The target is UPF0102 protein DCX01_04480, from Bacteroidota: MPPQRIRTSLKSYVVHPKSTNNVSQHKQQLGKEGEEIATAHLIKEKYKILARNYRSGRAEIDIVAMKDDLIIIVEVKTRETDKYGNPEESVGTGKINMLAQGAEDFMLDKDLHNNVRYDIISIIKNQYKTDVHHLIDAFWPGLY
The binder is a nanobody, numbered sequentially along its chain, and its starting sequence is: EVQLVESGGGLVQAGGSLRLSCVASGITLNSRLMAWYRQPPGNERDWVATIYKSYILYADSVKGRFTVSRDNAKNTLYLQMNSLEPEDTATYYCWDVRGLIWGQGTLVTVSS
The structures and binding effects described here were all computed from structural models; none was measured.

Step 1 combined L33H + Y52S + Y55E on the starting design. The L33H + Y52S + Y55E variant showed much reduced predicted binding to the target, and the starting design remained the current lead. Leu33, in CDR1 of the binder, had packed against the target's Thr39 and Ala40. In CDR2, Tyr52 had covered Glu33, Glu36 and Ile37, while Tyr55 had touched Ile37, Ala40 and Thr130. The model could not place the variant with confidence, so no new contacts can be described. One likely factor is that all three swaps replaced large nonpolar or aromatic side chains with more polar ones, although the trial cannot say which swap mattered most.

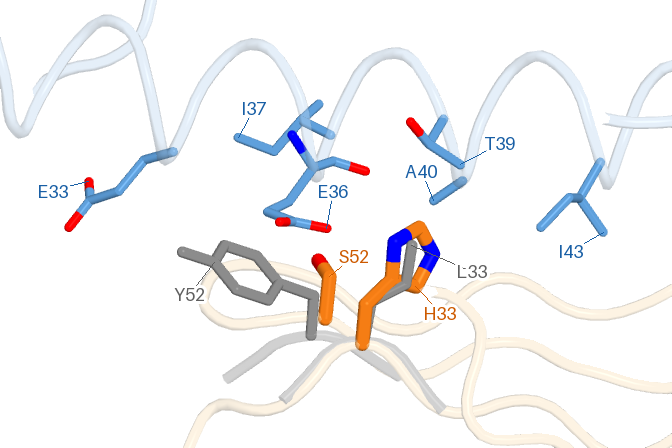
Close-up of L33H and Y52S, laid onto the earlier design's pose, with the old side chains in gray, the new ones in orange and target residues including Glu33, Glu36, Ile37, Thr39 and Ala40 in blue. The close-ups each come from a single predicted structure, whose polar contacts are dashed; the text counts only contacts that most of the models share.

Step 2 combined N30K + R32K + R98S on the starting design. Flag on N30K + R32K + R98S: possible affinity gain, by prediction, and the variant became the current lead. Binder residues 30 and 32, in CDR1, had no steady contact with the target before or after. Arg98, in CDR3, had formed a salt bridge with the target's Glu36 but had also sat close to the target's Arg52, which carries the same positive charge. Ser98 kept a hydrogen bond to Glu36 without that charge. Relief from the repulsion may have helped, but the three swaps were not separated. Tyr52 lost its contact with Ile37 in the new model.

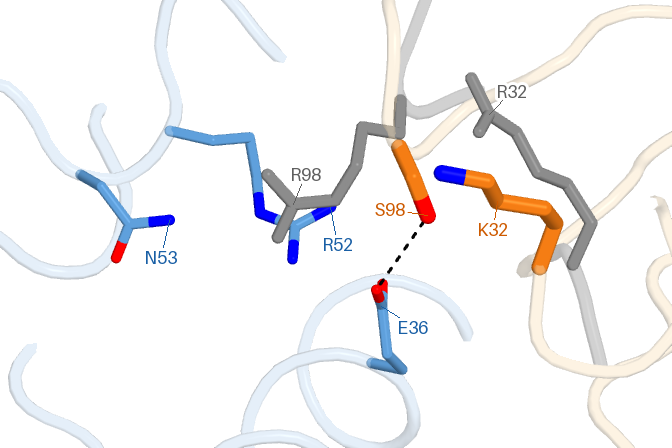
Close-up of R98S and R32K, with the target's Glu36, Arg52 and Asn53.

Step 3 added L57N + G99N to the current lead. Here's the takeaway for L57N + G99N: predicted binding improved, and both swaps were carried forward. Leu57, in CDR2, had packed on the target's Ala40 and Lys44; Asn57 kept only the contact with Lys44. Residue 99, in CDR3, touched nothing steadily in either form. The binder also shifted in its modelled pose. Its framework residue Glu44 gained a salt bridge with the target's Lys48, Tyr52 regained Ile37, and Tyr55 gained a hydrogen bond to Thr130 while losing Ala40. The added salt bridge may account for part of the gain, though neither swap can be credited alone.

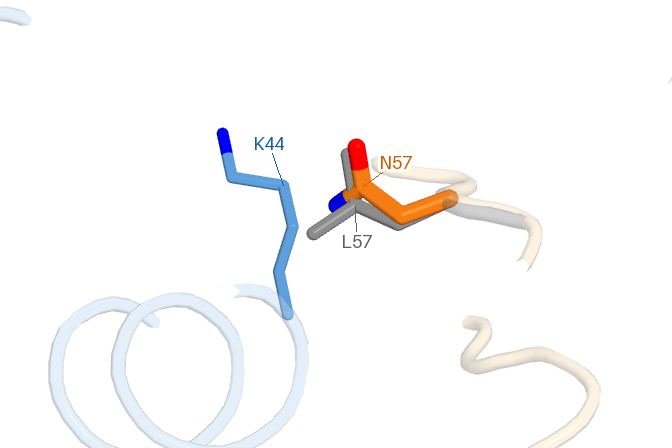
Close-up of L57N, with the old binder laid onto the new pose and the target's Lys44 drawn.

Step 4 tested L33F + V97M on the current lead. Relative to the running best, L33F + V97M made the binder a far poorer predicted binder of the target, so neither swap was kept. Leu33 now packed on the target's Glu36, Thr39 and Ala40. Val97, in CDR3, touched Ile43 through its side chain, and its backbone made a hydrogen bond to Arg52. The variant had no reliably modelled interface to compare with these contacts. Both new side chains are nonpolar but larger than the ones they replaced, so crowding is a plausible cause; the pair leaves open which one was at fault.

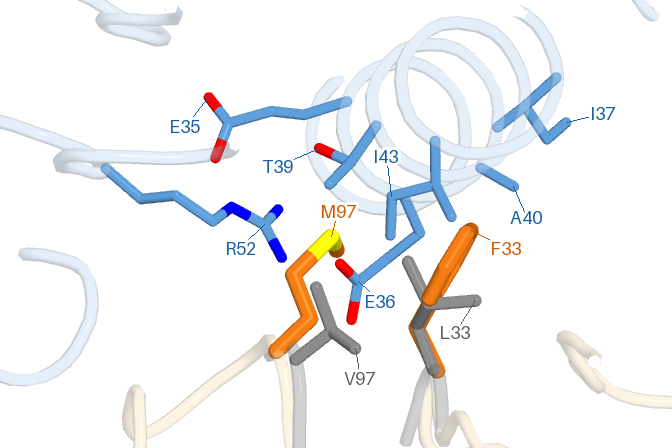
Close-up of L33F and V97M, laid onto the earlier design's pose, with target residues including Glu36, Thr39, Ala40, Ile43 and Arg52.

Step 5 tested S98D on the current lead. Think of S98D as a large predicted downgrade to binding; Ser98 stayed. In CDR3, this serine held a hydrogen bond to the target's Glu36. With aspartate there, the model lost confidence in how the two proteins fit together. Aspartate and Glu36 are both negatively charged, so repulsion between them is the simplest inference, and the positive charge of the target's nearby Arg52 evidently did not make up for it in the prediction.

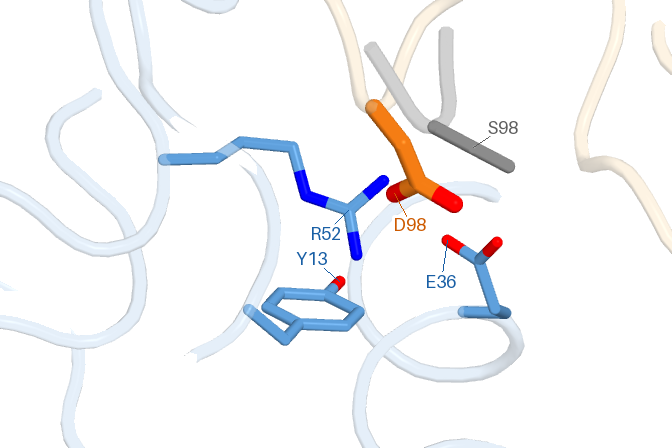
Close-up of S98D, laid onto the earlier design's pose, with the target's Tyr13, Glu36 and Arg52.

Step 6 tested Y52S on the current lead. As long as Y52S was included, the binder was expected to underperform the running best by a wide margin, and Tyr52 was retained. This CDR2 residue lay against the target's Glu33, Glu36 and Ile37. Swapping it for serine left no dependable model of the interface. Serine is small and has no aromatic ring, so it probably could not replace the surface that tyrosine had covered. Unlike step 1, this trial tested the swap by itself.

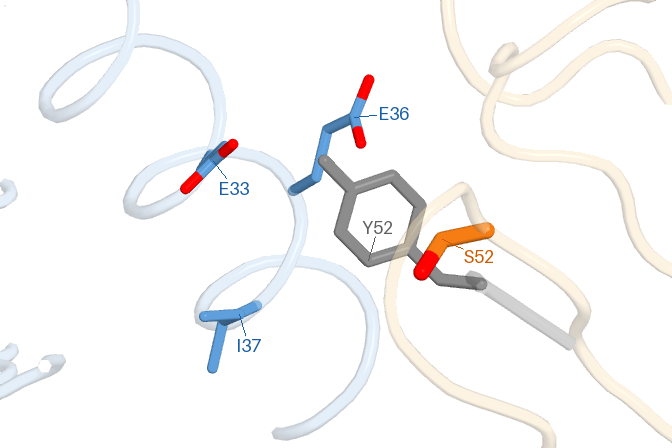
Close-up of Y52S, with the target's Glu33, Glu36 and Ile37.

Step 7 tested S98Y on the current lead. The S98Y variant showed greatly reduced predicted binding to the target, and the lead did not change. Ser98 had its hydrogen bond to the target's Glu36, and no trustworthy arrangement emerged with tyrosine in its place. Tyrosine is uncharged, so the charge repulsion suggested for aspartate cannot apply here. Its much greater size may have been harder to fit, yet the starting design had accommodated a long arginine at this position, so bulk alone is an incomplete explanation.

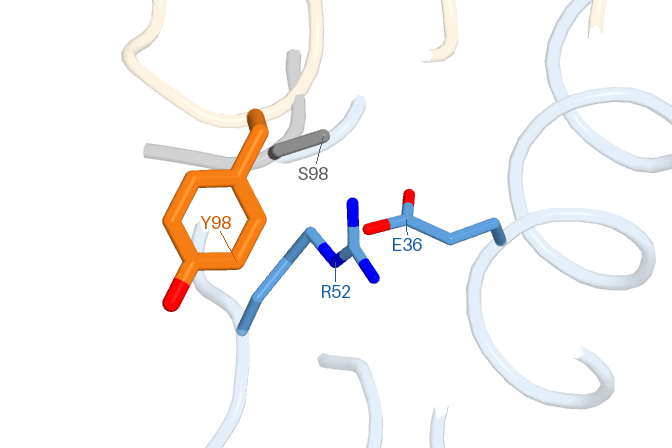
Close-up of S98Y, with the target's Glu36 and Arg52.

Step 8 tested Y52P on the current lead. Flag on Y52P: possible affinity loss, and a large one by prediction, so the swap was dropped. The starting point was again Tyr52 in CDR2, resting on the target's Glu33, Glu36 and Ile37. Proline gave no well-defined pose. It is nonpolar, but it is smaller than tyrosine and lacks the aromatic ring. As with serine, the loss of that broad side chain is the likeliest reason.

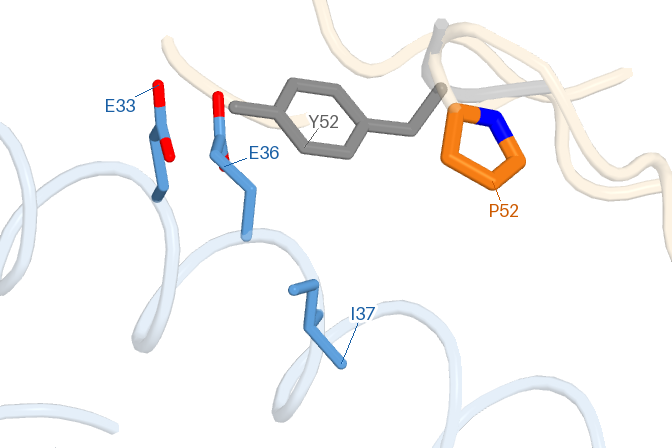
Close-up of Y52P, laid onto the earlier design's pose, with the target's Glu33, Glu36 and Ile37.

Step 9 combined S98W + L100W on the current lead. Here's the takeaway for S98W + L100W: predicted binding deteriorated sharply, and the lead kept both original residues. Ser98 was bonded to the target's Glu36, while Leu100, also in CDR3, packed on Ala51 and Arg52 in a target strand. The variant's interface could not be modelled with confidence. Two tryptophans add a great deal of bulk to a short stretch of the loop, which may have been too much for the existing fit. The trial does not show whether either one would have been tolerated alone.

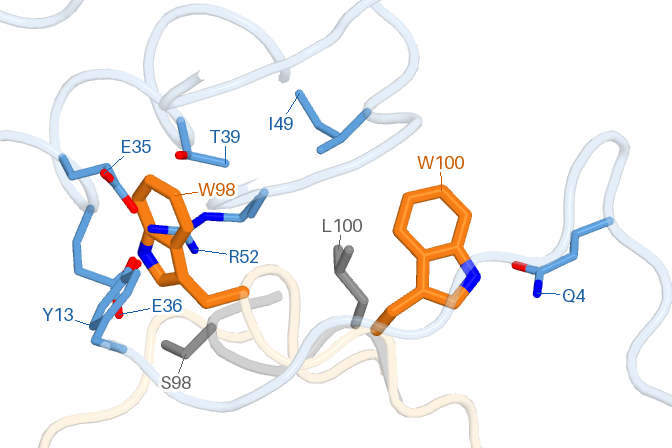
Close-up of L100W and S98W, laid onto the earlier design's pose, with target residues including Tyr13, Glu36, Ile49 and Arg52.

Step 10 tested V97E on the current lead. Relative to the running best, V97E made the binder a much poorer predicted binder of the target, and Val97 was kept. The valine's side chain packed on the target's Ile43, and its backbone bonded to Arg52. No firm placement was found for the glutamate variant. A charged side chain is a poor substitute for a nonpolar one against isoleucine, which probably explains at least part of the loss.

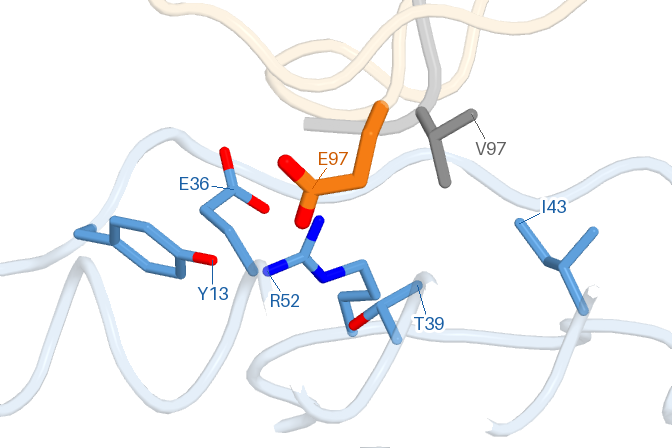
Close-up of V97E, laid onto the earlier design's pose, with target residues including Glu36, Ile43 and Arg52.

Step 11 tested L100K on the current lead. Think of L100K as a severe downgrade to predicted binding; it was not carried forward. Leu100 had packed on the target's Ala51 and Arg52. Lys100 kept only a marginal contact with Leu50, and the whole pose shifted. Other binder contacts went too: the salt bridge from Glu44 to Lys48, the hydrogen bond from Tyr55 to Thr130, and the packing of Trp95 on Ile49. Placing a positive lysine where leucine had lain against positively charged Arg52 may have pushed the loop away.

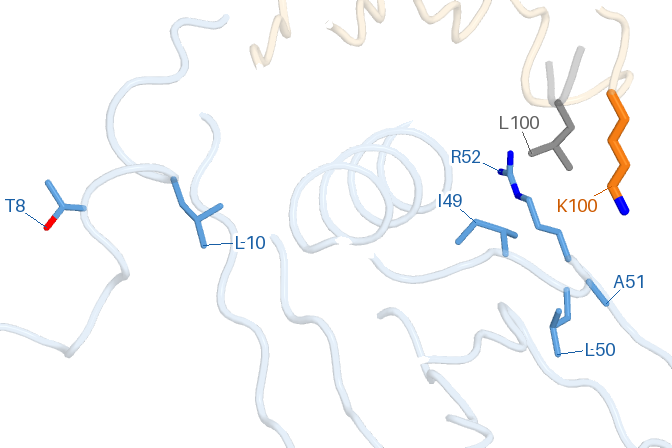
Close-up of L100K, with target residues including Ile49, Leu50, Ala51 and Arg52.

Step 12 tested Y55T on the current lead. As long as Y55T was included, the binder was predicted to outbind the running best, and the variant became the new lead. Tyr55, in CDR2, had packed on the target's Ile37 and Thr130 and had also formed a hydrogen bond to Thr130. Thr55, a smaller side chain, made no steady contact with the target. The contacts therefore do not explain the gain; they show only that the model did not need those made by Tyr55.

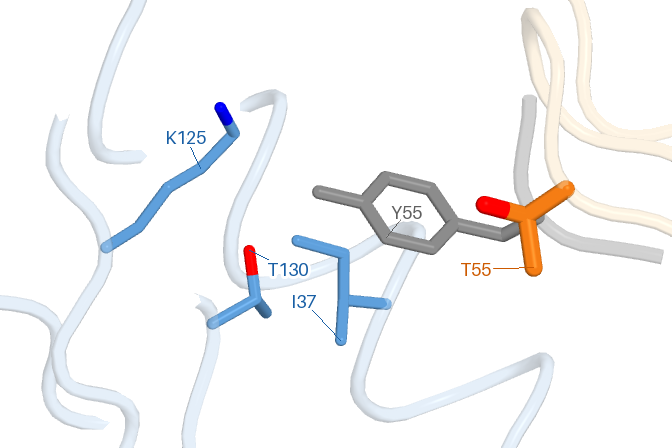
Close-up of Y55T, with the target's Ile37, Lys125 and Thr130.

Step 13 combined S98A + L100Q on the current lead, which now carried Thr55. The S98A + L100Q variant showed far weaker predicted binding to the target, and the lead stood. Ser98 still bonded to the target's Glu36, and Leu100 still packed on Ala51 and Arg52. The model offered no settled interface for the variant. Alanine cannot form a side-chain hydrogen bond, and glutamine is more polar than leucine, so either change could have contributed; the pair cannot be untangled.

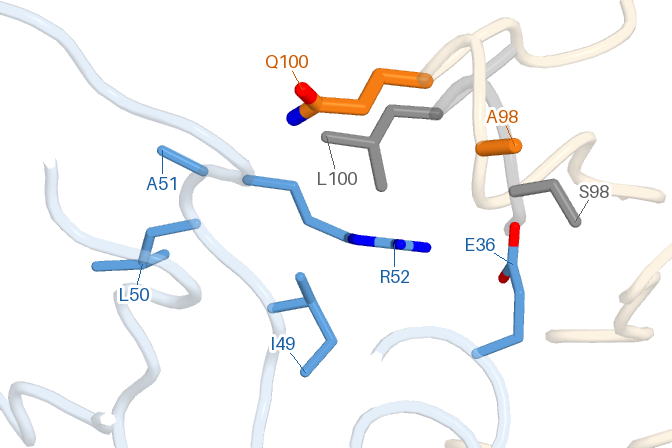
Close-up of L100Q and S98A, with target residues including Glu36, Ala51 and Arg52.

Step 14 combined K32R + L33Y + Y52N on the current lead. Flag on K32R + L33Y + Y52N: possible affinity loss, predicted to be large, and all three swaps were set aside. Lys32 had no steady contact with the target. Leu33 packed on Glu36, Thr39 and Ala40, and Tyr52 on Glu36 and Ile37. The modelled position of the variant was too uncertain to interpret. Replacing Tyr52 with the smaller, non-aromatic asparagine is a likely contributor, given how the single swaps at that position fared, but the share due to Tyr33 is unknown.

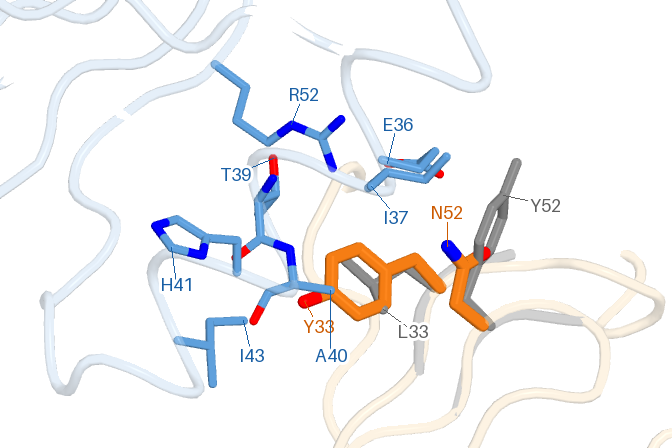
Close-up of L33Y and Y52N, laid onto the earlier design's pose, with target residues including Glu36, Ile37, Thr39 and Ala40.

Step 15 tested L33K on the current lead. Here's the takeaway for L33K: predicted binding deteriorated badly, and Leu33 remained. This leucine, in CDR1, sat against the target's Glu36, Thr39 and Ala40, and the lysine variant yielded no convincing pose. Lysine's opposite charge might have been expected to suit Glu36, but that possible attraction did not rescue the prediction. Loss of a compact nonpolar side chain beside Ala40 is the more probable reason.

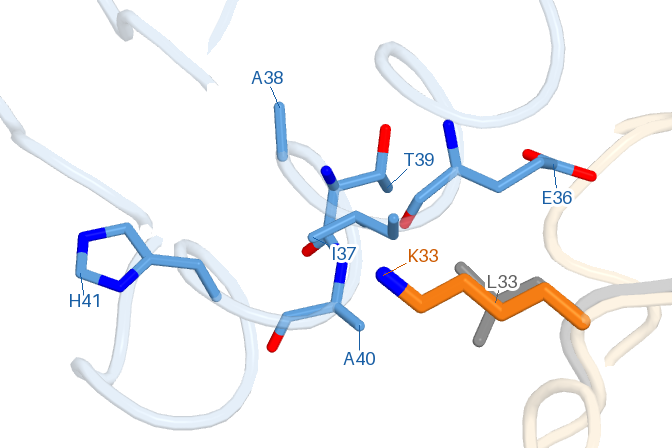
Close-up of L33K, laid onto the earlier design's pose, with target residues including Glu36, Thr39 and Ala40.

Step 16 tested S98Y on the current lead, repeating the swap from step 7 now that residue 55 was threonine. Relative to the running best, S98Y made the binder a far poorer predicted binder of the target, so serine stayed at position 98. The hydrogen bond from Ser98 to the target's Glu36 was again the contact at stake, and again the tyrosine variant could not be docked convincingly. The smaller residue at position 55 had not made tyrosine acceptable at 98. The contacts offer no fuller explanation.

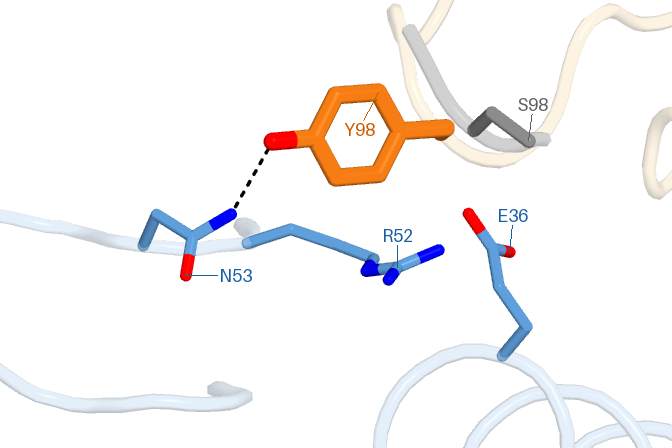
Close-up of S98Y, with the target's Glu36, Arg52 and Asn53.

Step 17 tested S98R on the current lead, restoring the arginine of the starting design. Think of S98R as a downgrade to predicted binding, plain but smaller than those of the other swaps tried at this position; the lead was unchanged. Ser98's hydrogen bond to the target's Glu36 gave way to a salt bridge between Arg98 and Glu35. The arginine again lay close to the target's Arg52, and repulsion between the two positive charges may have outweighed the new attraction.

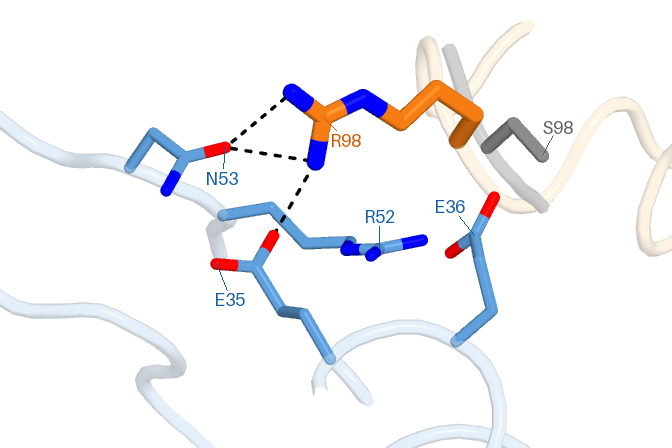
Close-up of S98R, with the target's Glu35, Glu36, Arg52 and Asn53.

The best design overall was the one reached at step 12, carrying N30K + R32K + R98S + L57N + G99N + Y55T. It was predicted to bind far better than the starting design, and its interface was modelled with confidence. Its sequence is: EVQLVESGGGLVQAGGSLRLSCVASGITLKSKLMAWYRQPPGNERDWVATIYKSTINYADSVKGRFTVSRDNAKNTLYLQMNSLEPEDTATYYCWDVSNLIWGQGTLVTVSS

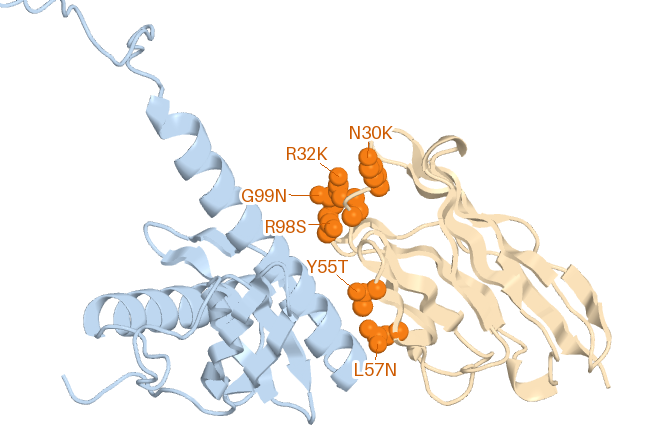
The whole final complex, with the target in pale blue, the binder in pale orange and the side chains that differ from the start shown as orange spheres.

For this target, the predictions favor a binder with a few closely fitted contacts. Position 33 calls for leucine against Glu36, Thr39 and Ala40: lysine failed alone, while histidine, phenylalanine and tyrosine failed only in combinations. Position 52 needs tyrosine's aromatic breadth over Glu36 and Ile37, since serine and proline each failed alone. In CDR3, a small nonpolar valine at 97 suits Ile43, and glutamate should be avoided there; methionine remains unresolved because it was tested with another swap. Leucine at 100 suits Ala51 and Arg52, where lysine was clearly unfavorable and tryptophan and glutamine failed in pairs.

Position 98 favors serine, small and polar, beside Glu36. Aspartate and tyrosine are best avoided, and arginine was worse in the later lead, which supports R98S as a contributor to the early gain without proving it. Position 55 can give up its tyrosine for threonine, and asparagine at 57 is acceptable, although its own effect was never isolated. The pairings of Lys53 with Glu33 and Glu44 with Lys48, and the packing of Trp47 on Ile43 and Lys44 and of Trp95 on Ile49, are also worth preserving, though no swap tested these binder residues directly. Above all, the predictions advise against putting charge into the nonpolar contacts, or more positive charge next to Arg52.